# Substitutions in a minibinder against a Gramella crocea protein

The target is the GH32 C-terminal domain-containing protein from Gramella crocea.

Target sequence: MNNEFSFNLPVKNINKVEFVLSNKQNDSLKFGFNKTDHQFYVNRKKSGITDFSEKFTQKIATAPRIVKSDTLKVHFILDKTSIEIFYDDGATVMSEIFFPNKPYDTFTITTNSNFTIQDMEINKIDLE

Starting minibinder: SERAEEVKRRFEEHAEEYGFNVQEDGEPFIQLFKSEPDGVNVIVKEPKEDNPDEVEAKILLLDLDLSEEEAREKLERLFSEDIVDLIISAIYG

Folding the sequences together gives this model.
């Protein structure tokens, strides 16, 4: 079962936006945008089963934002064990794998100030 | 789906009666929107409980095939009783 998320965020007045996919087993995948250093990140340190390799959680993945817009476009496809994130209509793409104890069922967006979510769509997709 | 459109319409009619601000700049802001093939997404945006200088939006996907009891259980883990009551009333009426 795959879910597709799509939305836009005005980011002019924020320093950091964090997205969290989580479940009640306390697994969490954290990803987002740090405006002060213009970096996207993916942090899978607590994403689920991680003890099979020390290197699996050693480093937070980062990628620069290359589009100069006050609106961040976010699109991602979530599978049971993978995510593919398309920022800014695919100008930056990040992919990660993870092994949660149960599928993530909760999505959280956190910022350091009030924010607006524009054009949010969350749909199930069937990859035949 | 037609069911999800009706749920969204009932939600929008009653949100302010339950005391919730449907404007994007409100706190709390609450919105209900459709998902394919047959569900609704609940978004609640409010100051974070353990760090009120931060604002968070919690989004829960609800399959419209869930029983009222199952949906209430999922909603109660994330949202206050007033929000849960509004959503349940919009779905199960």

Every structure here, and every gain, loss or tie in binding, is computed rather than measured.

## Design 1: D25G, A57L and L61N

Binder loop residue D25 grazes target N114. On the binder's third strand, A57 makes a backbone hydrogen bond with target I109 and rests against F115, while L61 contacts target I122.

With these substitutions, predicted binding is comparable to the start, which remains the current lead. L57 keeps alanine's contacts, G25 loses touch and N61 only skims the target. Gains and losses elsewhere may cancel.

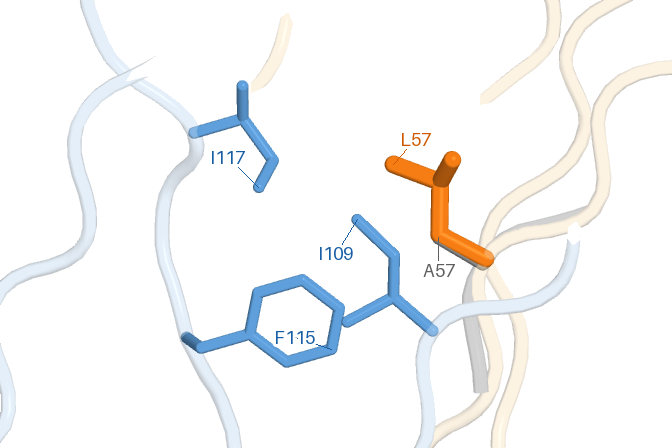
A57L is shown near target I109, F115 and I117, with the old side chain gray, the new one orange and target residues blue. In every panel, a dashed line is a polar contact in that particular model; some don't hold up in repeat predictions, and the text doesn't count them.

## Design 2: A57E

Binder A57 again changes, its methyl group lying against the ring of target F115.

The variant shows greatly reduced predicted binding and is dropped. It cannot be placed reliably on the target, plausibly because burying a carboxylate in this nonpolar spot is costly.

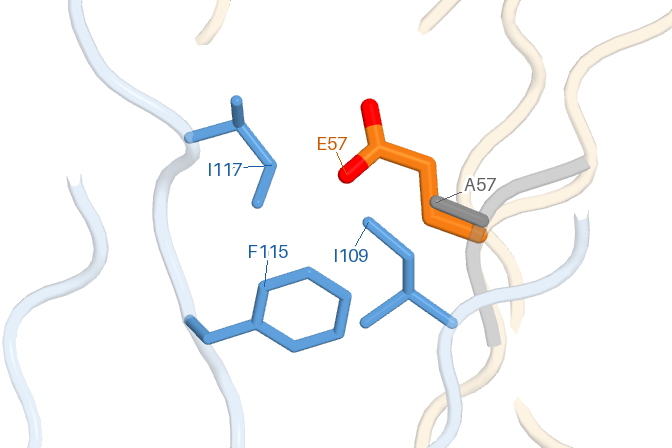
A57E is shown with target I109, F115 and I117.

## Design 3: E56D

Binder E56, on the third strand, leans on target T108.

The modelled association is disfavored relative to the current lead, which stays. D56 keeps T108 and adds a hydrogen bond to target T110, but binder R77 loses its salt bridge with target D105. The shorter side chain may shift how the binder sits.

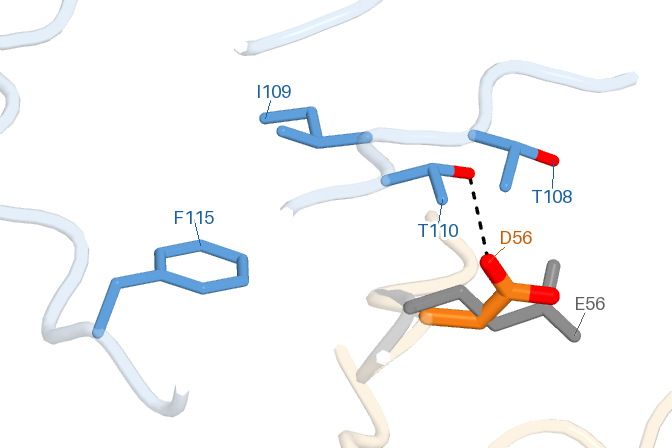
E56D is shown with target T108, T110 and F115.

## Design 4: P37E, E56R and L61G

Binder loop residue P37 contacts target K124, while E56 and L61 meet target T108 and I122.

This set is predicted to be strongly affinity-reducing and is discarded. No dependable complex emerges. Charge reversal at 56 or added backbone flexibility at 37 and 61 could contribute, but the effects cannot be separated.

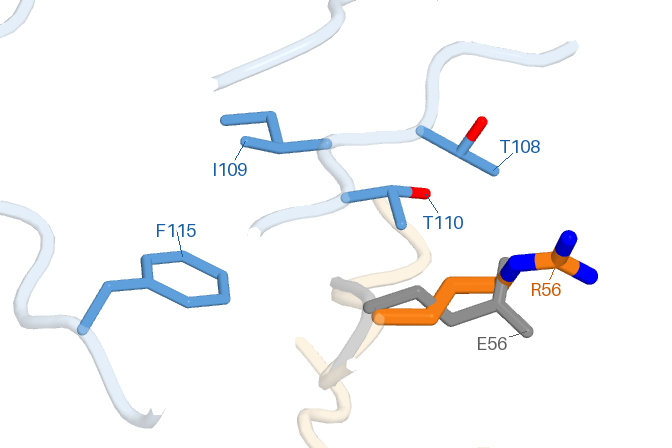
E56R is shown with target T108, T110 and F115.

## Design 5: V55A

On the third strand, binder V55 makes a backbone hydrogen bond with target T111 and touches S113, N114 and F115.

With alanine here, binding is likely to be comparable, and the current lead keeps valine. A55 retains the T111 bond and F115 contact, suggesting these matter more than valine's extra reach.

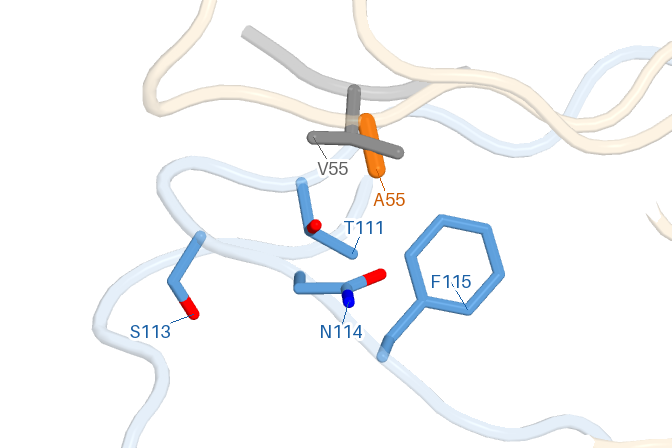
V55A is shown with target T111, S113, N114 and F115.

## Design 6: E24F, E27R and K48T

In the binder's loops, E24 lies against target T116, E27 has no lasting contact and K48 brushes target T110.

The variant shows far poorer predicted binding and is set aside. Its placement is too uncertain for contacts to explain the drop or single out a substitution.

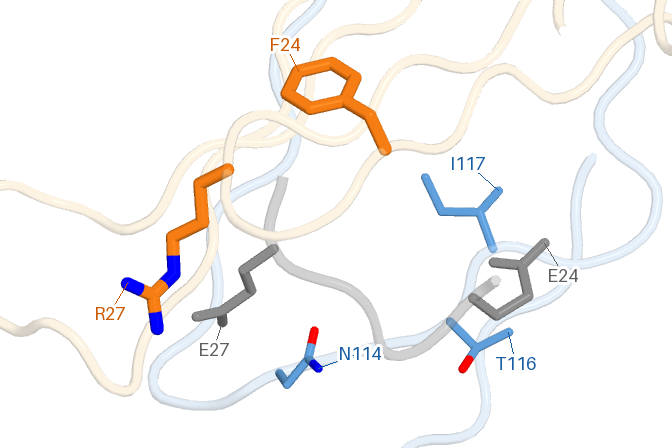
E24F and E27R are laid onto the earlier design's pose near target N114, T116 and I117.

## Design 7: E56Y

Binder E56, the neighbor of target T108, becomes an aromatic residue.

The computed association is strongly disfavored, so glutamate stays. No reliable binding arrangement is found. Since aspartate also does worse, this site may favor glutamate's combination of length and charge.

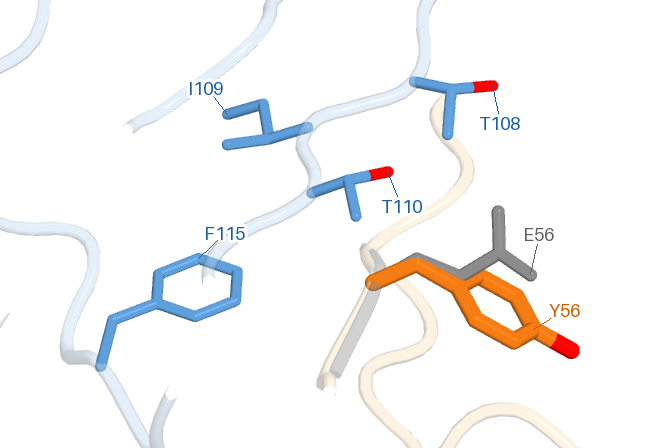
E56Y is shown with target T108, T110 and F115.

## Design 8: E36Q, K45L and K58Y

Binder E36, on the first strand, hydrogen bonds with target N123 and K124. K45, on the second, bonds to target N114 and the backbone of F115, whose residue it also lies against. K58, on the third, grazes target F107 and T108.

The combination is predicted to be strongly affinity-reducing and is not kept. The complex is poorly defined. Leucine cannot make lysine's side-chain hydrogen bonds, which is one possible cause.

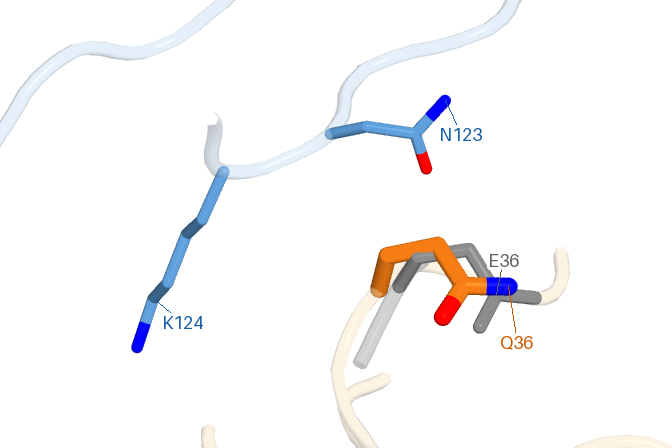
E36Q is laid onto the earlier design's pose beside target N123 and K124.

## Design 9: D25N, I43V and E54T

Binder D25 skims target N114, I43 on the second strand skims target I117, and loop residue E54 contacts target T110.

If these substitutions are made, binding is likely to be poorer, so the current lead stands. The contacts change little and do not explain the decline.

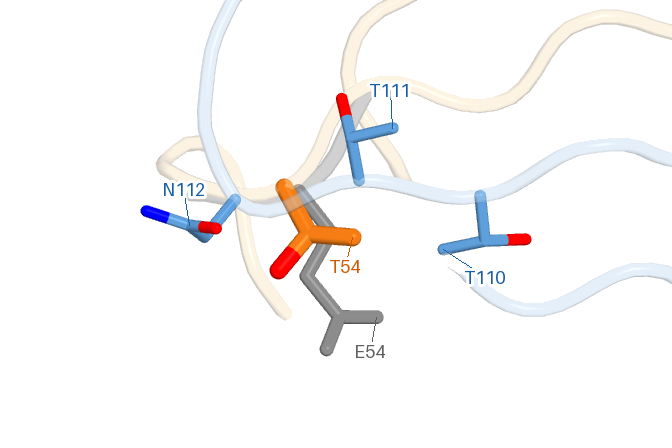
E54T is shown with target T110, T111 and N112.

## Design 10: F29Y, E54Q and L61P

Binder F29, on the first strand, has no persistent target contact. E54 touches target T110, and L61 touches target I122.

The variant shows improved predicted binding and becomes the current lead, carrying all three substitutions forward. Y29 still makes no stable contact, Q54 keeps T110, and P61 meets target M1. Binder E73 gains a salt bridge with target K24, which may help, though no single substitution can be credited.

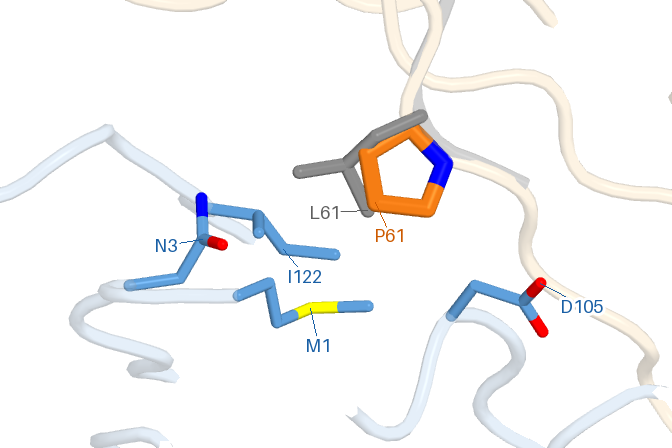
L61P is shown with target M1, N3, D105 and I122.

## Design 11: P37Y

Binder P37 sits just past the first strand, against target K124.

The modelled association is disfavored relative to the current lead, so proline stays. Y37 only brushes target N2 and I122, and hydrogen bonds from binder E36 and N41 to target I122 through K124 disappear. Proline's rigid ring may help position this edge of the binder.

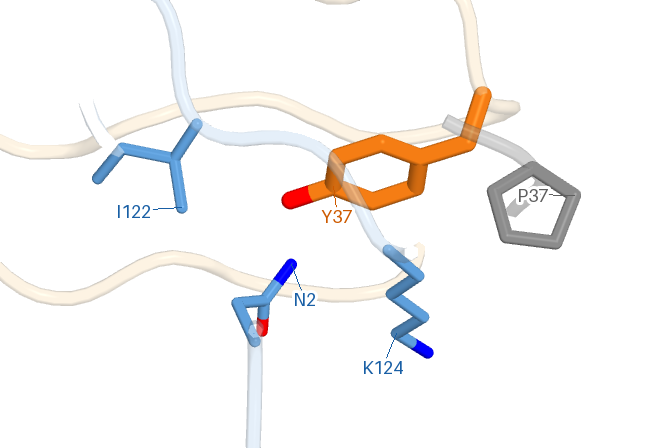
P37Y is shown with target N2, I122 and K124.

## Design 12: A57S

Binder A57 pairs with the backbone of target I109 and touches F115. Serine adds just a hydroxyl.

The substitution is predicted to be strongly affinity-reducing and is rejected. S57 keeps the backbone bond but loses F115, and binder V55 loses target S113 and N114. With glutamate also costly and leucine tolerated in design 1, the position appears to need a nonpolar side chain.

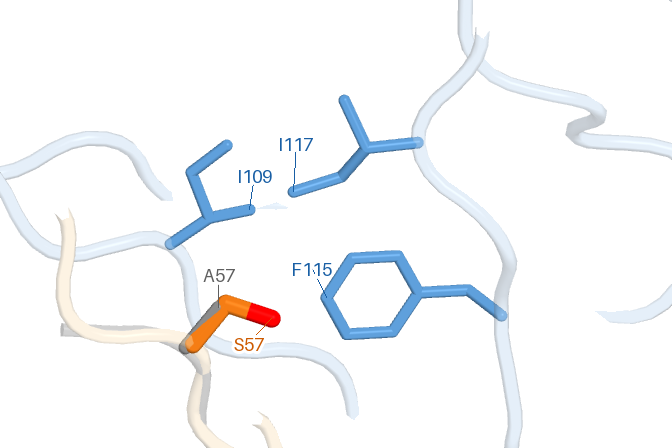
A57S is shown with target I109, F115 and I117.

## Design 13: E73N

Binder E73, on the second helix, forms a salt bridge with target K24.

With asparagine here, binding is likely to be poorer, and glutamate is retained. Shorter and uncharged, N73 makes no lasting contact, suggesting the charge pair contributes in this design.

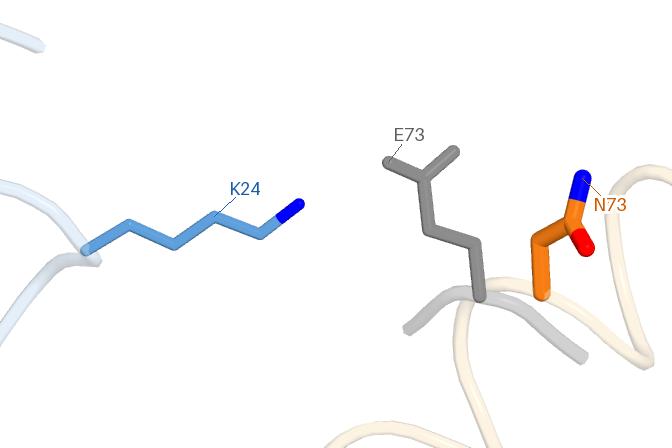
E73N is shown with target K24.

## Design 14: K45L, D53S and L78T

Binder K45 hydrogen bonds with target N114 and F115. Loop residue D53 grazes target N112 and S113, and L78, on the second helix, rests on target T106.

The variant shows much weaker predicted binding and is dropped. L45 touches F115 without the hydrogen bonds, S53 remains peripheral and T78 loses T106. As in design 8, K45L is a suspect but is not isolated.

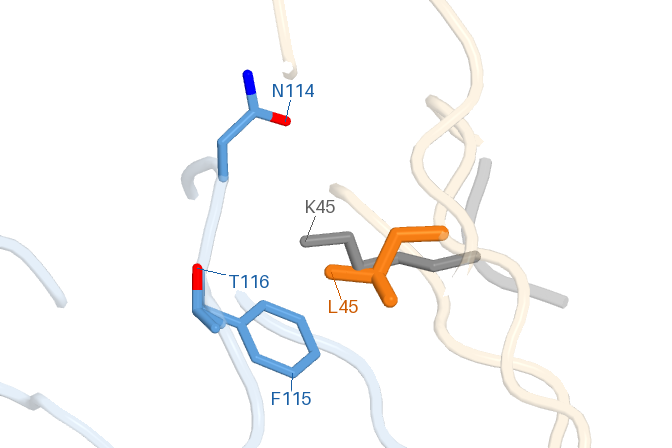
K45L is shown with target N114, F115 and T116.

## Design 15: E36H, I43N and L60R

Binder E36 bonds with target N123 and K124, I43 has no regular contact, and L60, on the third strand, skims target D105 and T106.

The computed association is strongly disfavored, leaving the current lead in place. No trustworthy complex is obtained. Replacing two hydrophobic strand residues with polar ones might disturb the binder's own fold.

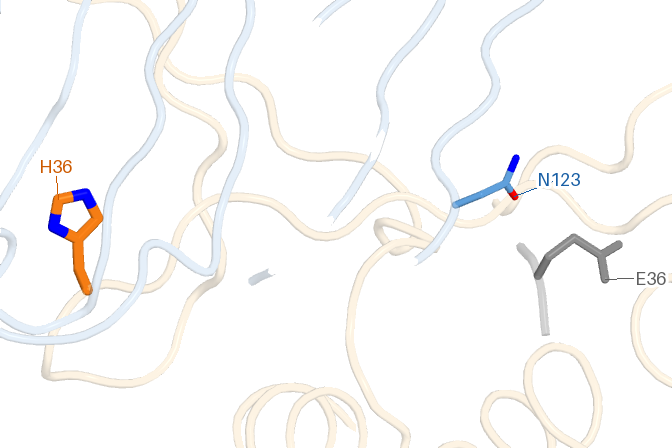
E36H is laid onto the earlier design's pose beside target N123.

## Design 16: H14I, N41L and D63N

Binder H14, on the first helix, has no sustained target contact. N41, on the second strand, hydrogen bonds to the backbone of target I122, and D63, on the third, forms a salt bridge with target K124.

This set is predicted to be strongly affinity-reducing and is discarded. L41 touches target M120, E121 and I122 but loses the hydrogen bond, while I14 and N63 make no stable contact. Binder E73's salt bridge also goes. The lost polar interactions may together outweigh the added packing.

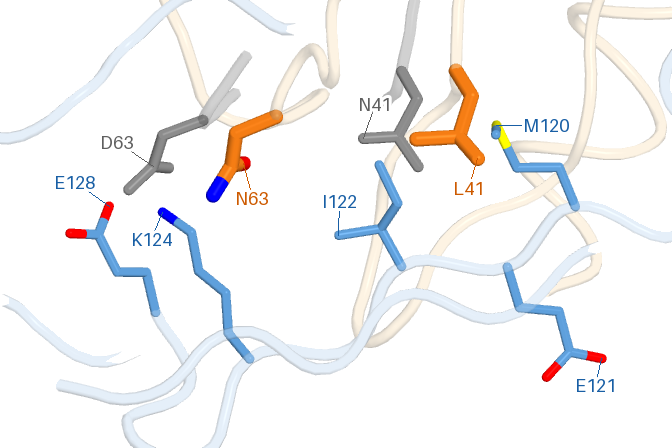
N41L and D63N are shown with target M120, E121, I122 and K124.

## Design 17: K45R

Binder K45 lies against target F115, hydrogen bonding to its backbone and to N114.

With arginine here, binding is likely to be better, and this becomes the current lead. R45 keeps the F115 backbone bond and lies against both residues. Binder Q31 and F33 now engage target I117, while E36 releases target N123 and K124. The broad guanidinium group may suit this loop by combining hydrogen bonding with packing.

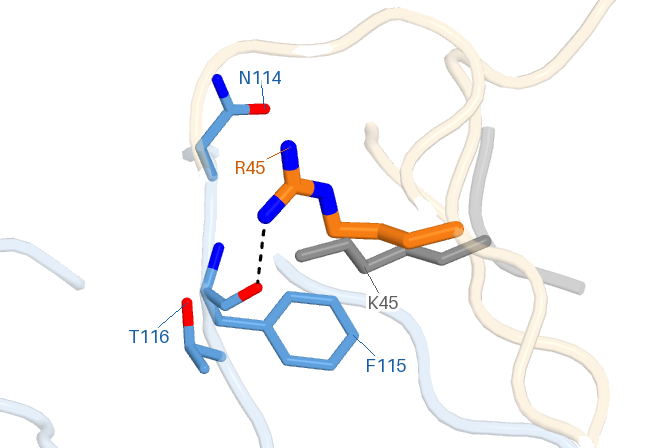
K45R is shown with target N114, F115 and T116.

## What the predictions favor

The best design is design 17, carrying F29Y, K45R, E54Q and L61P. Its modelled interface is confident, and its predicted binding is far better than the start's.

Final sequence: SERAEEVKRRFEEHAEEYGFNVQEDGEPYIQLFKSEPDGVNVIVREPKEDNPDQVEAKILPLDLDLSEEEAREKLERLFSEDIVDLIISAIYG

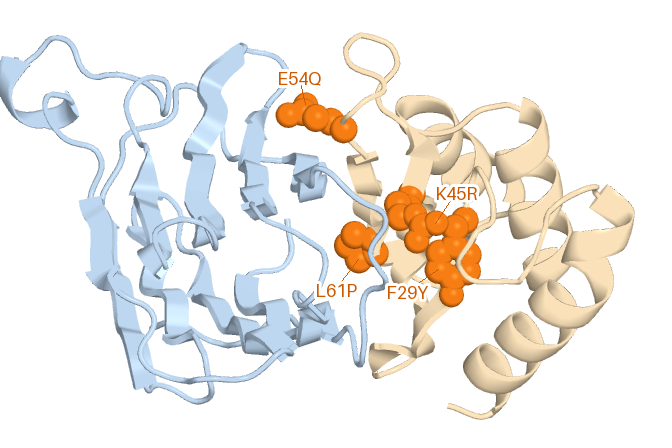
The final complex shows the target in pale blue, the binder in pale orange and side chains that differ from the start as orange spheres.

The predictions favor strand pairing, with the backbones of binder V55, A57 and I59 bonded to target T111, I109 and F107. Around target F115, they favor a nonpolar residue at binder 57, valine or alanine at 55, and a long hydrogen bond donor at 45, where arginine beats lysine. Binder Q31, F33 and I43 cover target I117, and F33, N41 and I59 meet target M120.

They also favor keeping binder E56, P37 and E73, although none makes a steady contact in the final model. The changes to avoid are serine or glutamate at 57, aspartate or tyrosine at 56, tyrosine at 37 and asparagine at 73. Leucine at 41 or 45 also looks risky, though each appears only alongside other substitutions.